Reading a nanobody interface on glutathione gamma-glutamylcysteinyltransferase

The target, a cyanobacterial glutathione gamma-glutamylcysteinyltransferase or possibly one domain of it: MIDRYLIARQGLTLSQLAALLQTYPVTVEQYYGSDLGLAEFRQILGISLGKANQYILVNYLRSSIGQETGGHISPLAAYHAEQDQVLILDVARYKYPPIWVSVQALWQAMQTIDPVSGKSRGFLVIHNREPNPKN

The starting nanobody: QVQLVESGGGLVQAGGSLRLSCAASGYTSSVFWFGWFRQAPGKEREGVAAMRRAGDITLYADSVKGRFTISRDKGKNTVYLQMDSLKPEDTATYYCAASSGGFSRTEADHWGQGTQVTVSS

Here is the predicted structure of the unmutated complex.
Amino acid sequence: MIDRYLIARQGLTLSQLAALLQTYPVTVEQYYGSDLGLAEFRQILGISLGKANQYILVNYLRSSIGQETGGHISPLAAYHAEQDQVLILDVARYKYPPIWVSVQALWQAMQTIDPVSGKSRGFLVIHNREPNPKN
Amino acid sequence: QVQLVESGGGLVQAGGSLRLSCAASGYTSSVFWFGWFRQAPGKEREGVAAMRRAGDITLYADSVKGRFTISRDKGKNTVYLQMDSLKPEDTATYYCAASSGGFSRTEADHWGQGTQVTVSS
């Protein structure tokens, strides 16, 4: 289901996708790759993928991870701390199987500029329910 | 909608400490990140410290790691910046900031008025 949603929206910028998702009962944190160092990205990635109600969509240039050219959006499924790798569940599964990539390679792939927005690529952290962890 | 009010700035000798406070009010339940930025005269504003609302992620500029600590009192809706081992190069106007989106080193959705910190040698 999420895969079909993302396939239909591959032409959107990171901001446009974030705005569209915010019409649903979710909250969305948006991060530009150019606004984060590698260590900051690793920390956010590792903590957020460990939480049941948080999902990550990454916007990256495929050629930066050894694939055909083009910007793409895929969900991330898992973080492997010992190898510092993250699992990309590519929505175009007929052509690109799920792959493990290094956190550094993915971070570099998000540094690329989306020509439509003029900003770097990046990622979204999506919270399925509005968390309200007050005392 | 979200109001941020800083306090606690002042003049302090090198090696000293200050604690800045930021009282947050309004629709703060929409905020996911709180942060502190600073700007010295003639320089660009730089992110100093940030934390996610839940307190599970804190981020620091390399220039302040180990000396500054960001924290939050959820009951008082107040964000703090504890600044220890202050140096003359820490002299700047310090701004509290909040974002309903993700972290950014340069931008935020809401800003306080700023509080001056001056560190004398």

The site spans a target strand from Thr27 to Tyr31, a stretch carrying Asp35 and Leu36, and a helix from Glu40 to Ser48, followed by Lys51. The nanobody meets the strand with CDR1, the helix with CDR2, and Gln30 through Glu40 with CDR3. Residues are numbered sequentially along each chain, without an antibody scheme.

Nothing here has been made or tested, so every structure and outcome is computed.

Trial 1 is F103M, replacing a CDR3 ring that rests against the target's Tyr31 and Leu36. The prediction is reduced binding. The variant finds no reliable pose, so its contacts cannot be read, but a flexible methionine may be a poor substitute for a flat ring.

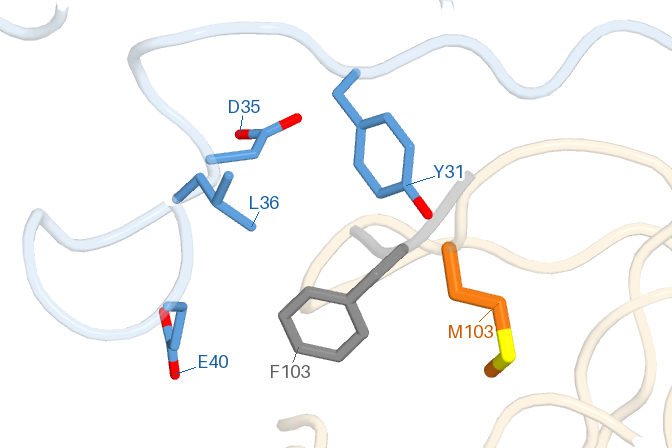
F103M near the target's Tyr31 and Leu36, with the old side chain gray, the new one orange and target residues blue. Here and below, any dashes link polar atoms that lie close in one sampled model; a bond that most other predictions lack is treated as absent in the text.

Trial 2 is V31T in CDR1, where the valine has no lasting contact with the target. Predicted affinity increases, and this becomes the best design so far. The threonine makes no lasting contact either, though the binder's Ser29 now meets the target's Pro133. The benefit may come indirectly, through the loop's position.

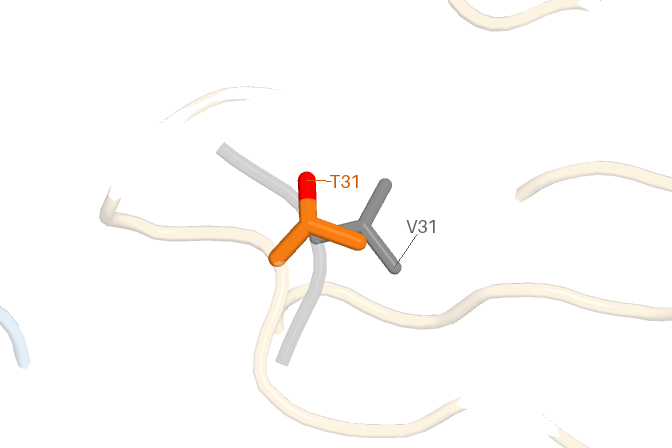
V31T, with no target residue close enough to draw.

Trial 3, T58P, changes a CDR2 residue whose backbone hydrogen-bonds to the target's Gln43. Of the two designs, the best so far is the better predicted binder by a wide margin. Proline only grazes Gln43. It lacks an amide hydrogen and restricts the backbone, either of which could cost that bond.

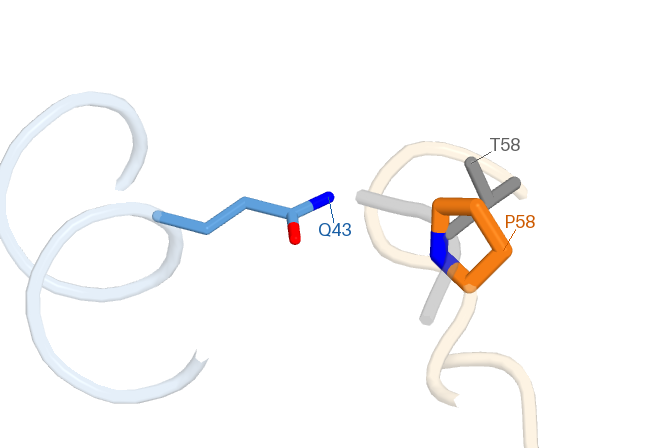
T58P beside the target's Gln43.

Trial 4, F32W, enlarges a CDR1 ring lying against the target's Thr27, Glu29 and His127. The computed strength of binding stays about the same, so the mutation is not kept. Tryptophan holds those contacts and adds a hydrogen bond to Thr27, suggesting room for a larger ring but little reward.

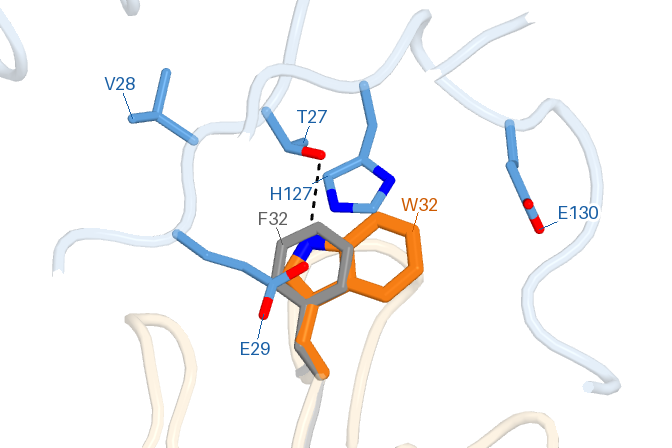
F32W with the target's Thr27, Glu29 and His127.

Trial 5, F103L, returns to the ring that touches the target's Tyr31 and Leu36. The predicted call is weaker binding. Leucine reaches Tyr31 but not Leu36, and in CDR2, Arg52 loses a hydrogen bond to the target's Gln54 while Asp56 leaves its Ile47. Hydrophobicity alone seems insufficient at 103.

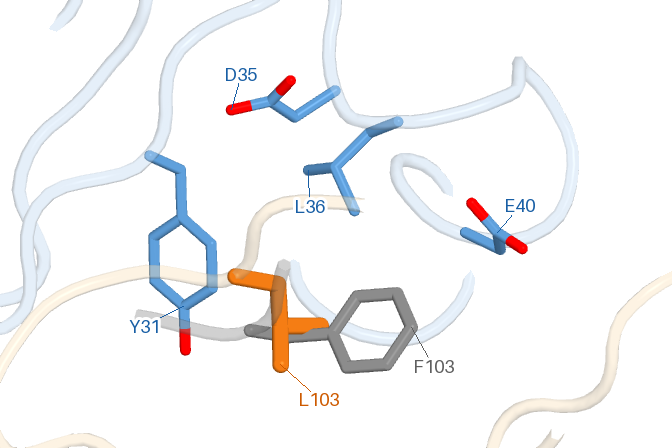
F103L near the target's Tyr31 and Leu36.

Trial 6 pairs G102K with F103D. The glycine forms a backbone-to-backbone hydrogen bond with the target's Gln30, and the phenylalanine covers Tyr31 and Leu36. Modelled affinity falls sharply, and no dependable pose emerges. Lysine may crowd the strand, and aspartate puts a charge near hydrophobic side chains and the acidic Asp35 and Glu40, but the blame cannot be divided.

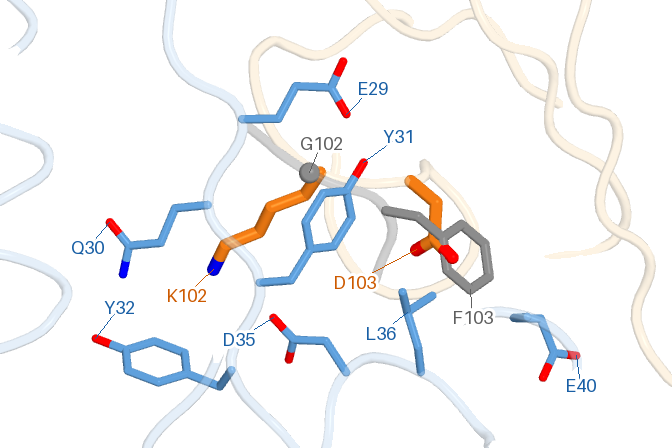
G102K and F103D near the target's Gln30, Tyr31, Asp35, Leu36 and Glu40.

Trial 7 is S30N, at a CDR1 serine touching the target's Thr27. Neither design is clearly the better predicted binder, and serine stays. Asparagine makes the same contact, so either small polar residue appears to serve.

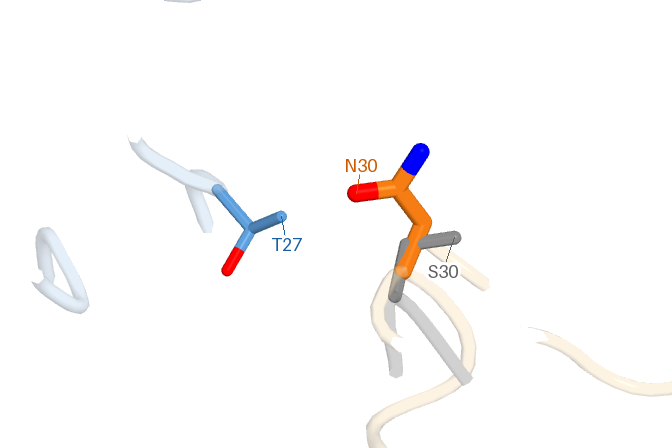
S30N beside the target's Thr27.

Trial 8 combines Y27M and F32D in CDR1. The tyrosine just brushes the target's Asn135, while the phenylalanine lies against Thr27, Glu29 and His127. Predicted binding strength shrinks. Met27 makes no stable contact, Asp32 touches only Glu29, and the binder's Trp33 loses its hydrogen bond to that glutamate. Trading a ring for a repelling charge is the likelier cause, though neither mutation is tested alone.

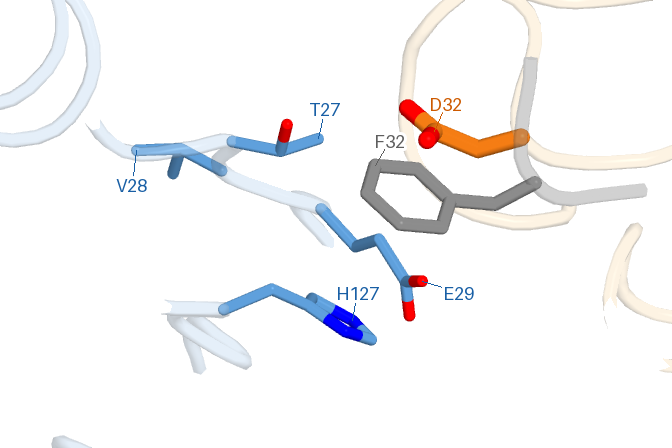
F32D with the target's Thr27, Glu29 and His127.

Trial 9 brings F103Y and T106K to CDR3. The phenylalanine sits against the target's Tyr31 and Leu36, and the threonine has no regular partner. The prediction is enhanced binding, and both mutations carry forward. Tyr103 only skims Tyr31, Leu36 and Glu40, Lys106 has no firm contact, and the binder's Ser104 now nestles against the target's Asp35. Keeping a ring while adding positive charge near an acidic patch could help, but neither mutation can claim the credit alone.

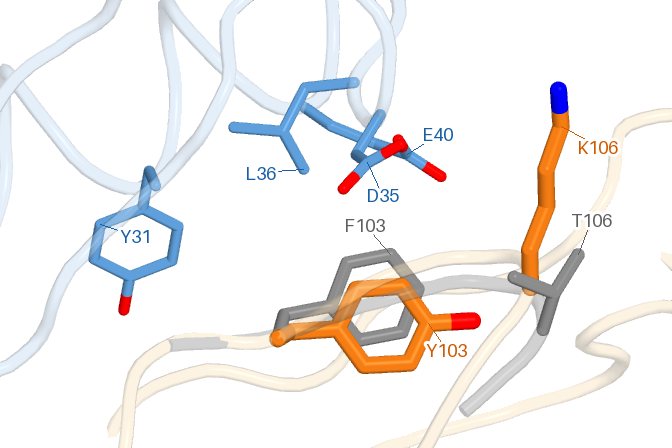
F103Y and T106K near the target's Tyr31, Asp35, Leu36 and Glu40.

Trial 10, R52N, replaces a CDR2 arginine that forms a salt bridge with the target's Glu29 and a hydrogen bond with Gln54. Against the best design so far, expected affinity drops steeply. Asparagine hydrogen-bonds to Glu29, but the pose moves. The binder's Phe32 leaves Glu29 and His127, and its Trp33 loses the Glu29 bond while settling against the target's Tyr31. Arginine's charge and reach probably hold this region in place.

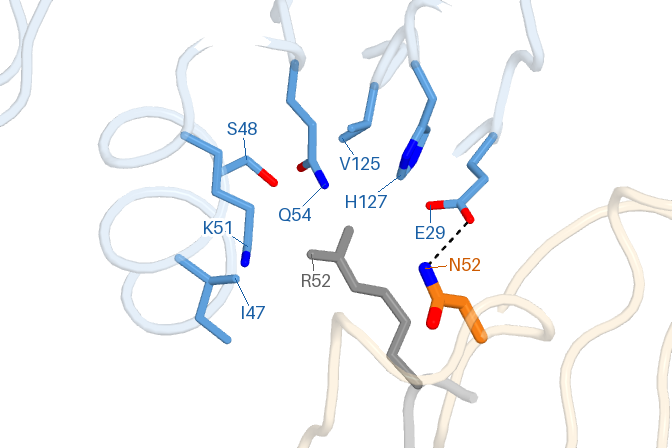
R52N with the target's Glu29, Ser48 and Gln54.

Trial 11 is G101Y, at a CDR3 glycine in faint contact with the target's Val28, Glu29 and Gln30. The prediction favors neither design, so glycine remains. Tyrosine just grazes Gln30, and the binder's Phe32 gains contact with Val28. The new ring seems to fit without finding much to hold.

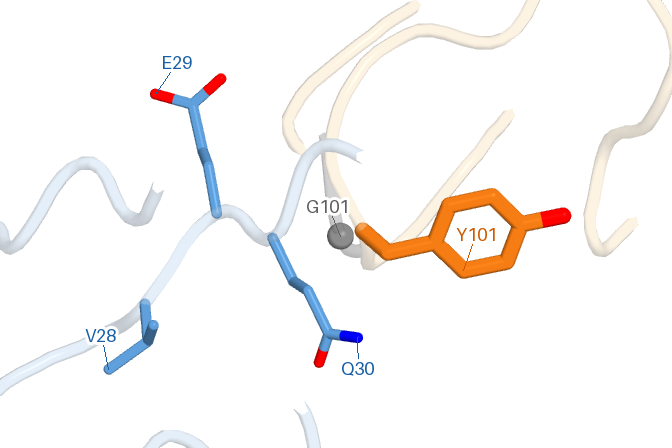
G101Y along the target's Val28, Glu29 and Gln30.

Trial 12 combines R53T in CDR2 with S104R in CDR3. Arg53 lightly touches the target's Asn135, and Ser104 sits against Asp35 and hydrogen-bonds to it. Modelled binding strength holds roughly level, and neither mutation is adopted. Thr53 has no lasting contact, while Arg104 touches Asp35 without a hydrogen bond or salt bridge. Both positions may have some latitude, unless opposing effects cancel.

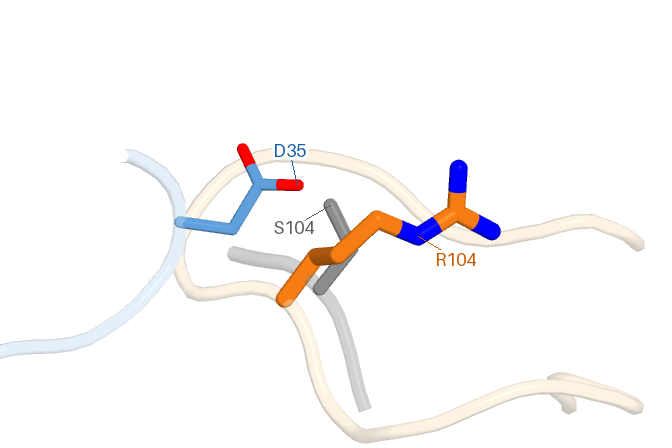
S104R beside the target's Asp35.

Trial 13 is S99Y, at a CDR3 serine with no consistent target contact. The predicted call is stronger binding, making this the best design so far. Tyr99 also stays off the target, but the binder's Tyr103 now rests properly against the target's Leu36. The added ring may support the loop from within.

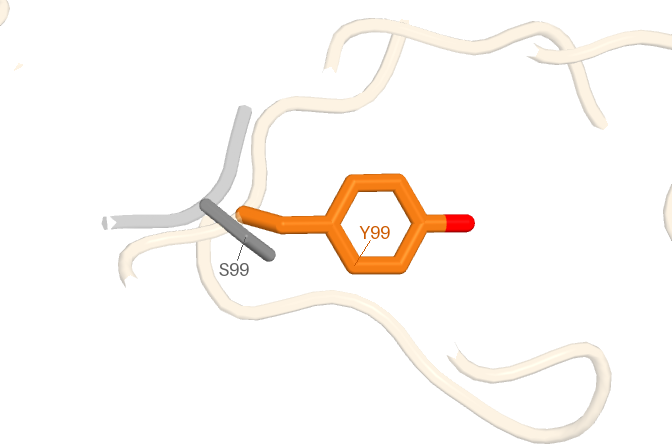
S99Y, with no target residue close enough to draw.

Trial 14, S104W, changes the serine that touches and hydrogen-bonds to the target's Asp35. Computed affinity decreases greatly. Tryptophan still touches Asp35, but the bond is gone. The binder's Arg105 also loses its contact and backbone bond with Asp35, and Lys106 loses a bond it has by now formed to the target's Ser34 backbone. Since the Arg104 variant lost serine's bond without evident cost, the likelier problem is a rigid, bulky ring displacing its neighbors.

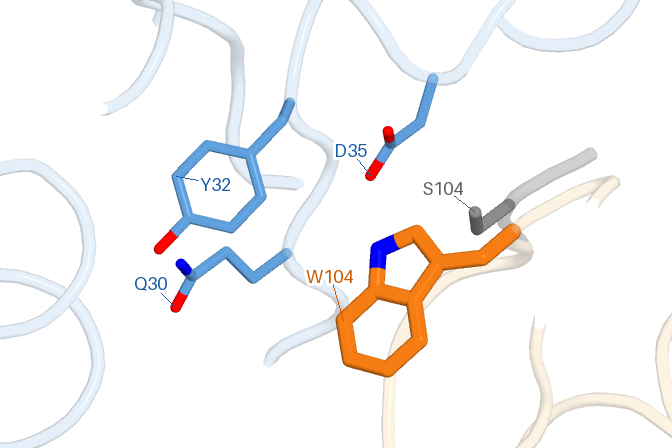
S104W near the target's Gln30, Tyr32 and Asp35.

Trial 15, G102F, puts a ring on the glycine whose backbone pairs with the target's Gln30. The best design so far is predicted to be much the better binder. Phe102 leans against Gln30, the backbone bond passes to the binder's Gly101, and Trp33 and Tyr103 gain contact with the target's Tyr31. However, Arg105 and Lys106 lose their hold on the target's Asp35 and Ser34. A large side chain at 102 probably forces the loop to shift, which would also fit the G102K result.

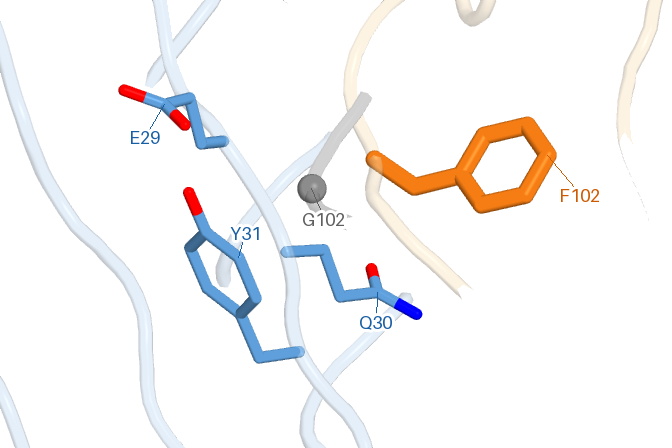
G102F beside the target's Glu29, Gln30 and Tyr31.

Trial 16 pairs R52Y with I57V in CDR2. The arginine forms a salt bridge with the target's Glu29 and hydrogen bonds with Ser48 and Gln54, while the isoleucine lies against Ile44 and Ile47. Predicted binding strength shrinks drastically. Tyr52 hydrogen-bonds to Glu29 but carries no charge, and Val57 reaches only Ile47. The binder's Phe32, Trp33 and Asp56 lose their links to the target's Thr27, Glu29 and Ile47, respectively. The resemblance to R52N points to the missing arginine, though the shorter valine may contribute.

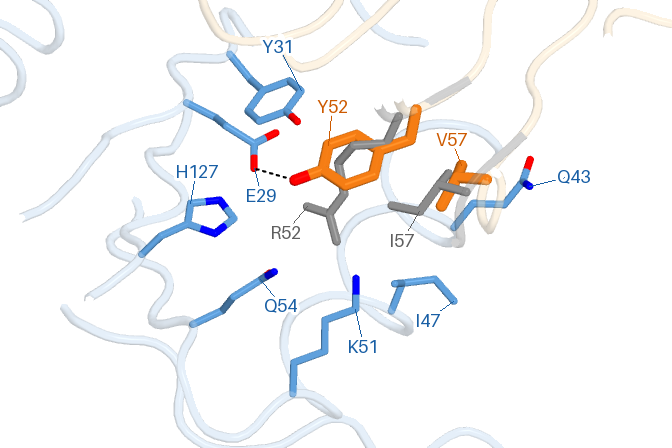
R52Y and I57V near the target's Glu29, Ile47 and Gln54.

The best design overall comes from trial 13 and carries V31T, S99Y, F103Y and T106K. It is predicted to bind far better than the start, with a confidently modelled interface.

Its sequence: QVQLVESGGGLVQAGGSLRLSCAASGYTSSTFWFGWFRQAPGKEREGVAAMRRAGDITLYADSVKGRFTISRDKGKNTVYLQMDSLKPEDTATYYCAAYSGGYSRKEADHWGQGTQVTVSS

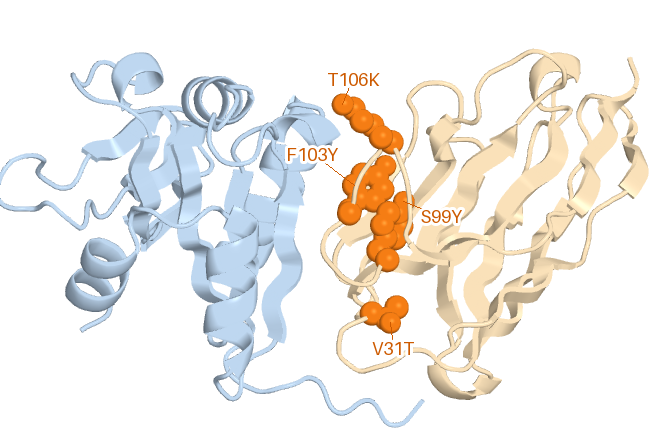
The final complex, with the target pale blue, the binder pale orange and side chains that differ from the start as orange spheres.

For this target, the predictions favor a long, positively charged arginine at binder position 52 to pair with the target's Glu29, supported by Trp33 and an aromatic ring at 32. Along the target's helix, they favor a backbone at 58 able to bond with Gln43. The best design also keeps a hydrophobic Ile57 against Ile44 and Ile47, and an acidic Asp56 opposite Lys51.

In CDR3, they favor glycine at 102 against the target's Gln30, an aromatic ring at 103 over Leu36, and serine at 104, where arginine may be tolerated. Arg105 and Lys106 then engage the target's Ser34, Asp35 and Glu40. Thr31 and Tyr99 seem to help indirectly, so positions off the target deserve attention too. The predictions argue against neutral replacements for Arg52, proline at 58, large side chains at 102, non-aromatic residues at 103, tryptophan at 104 and, less certainly, a negative charge at 32.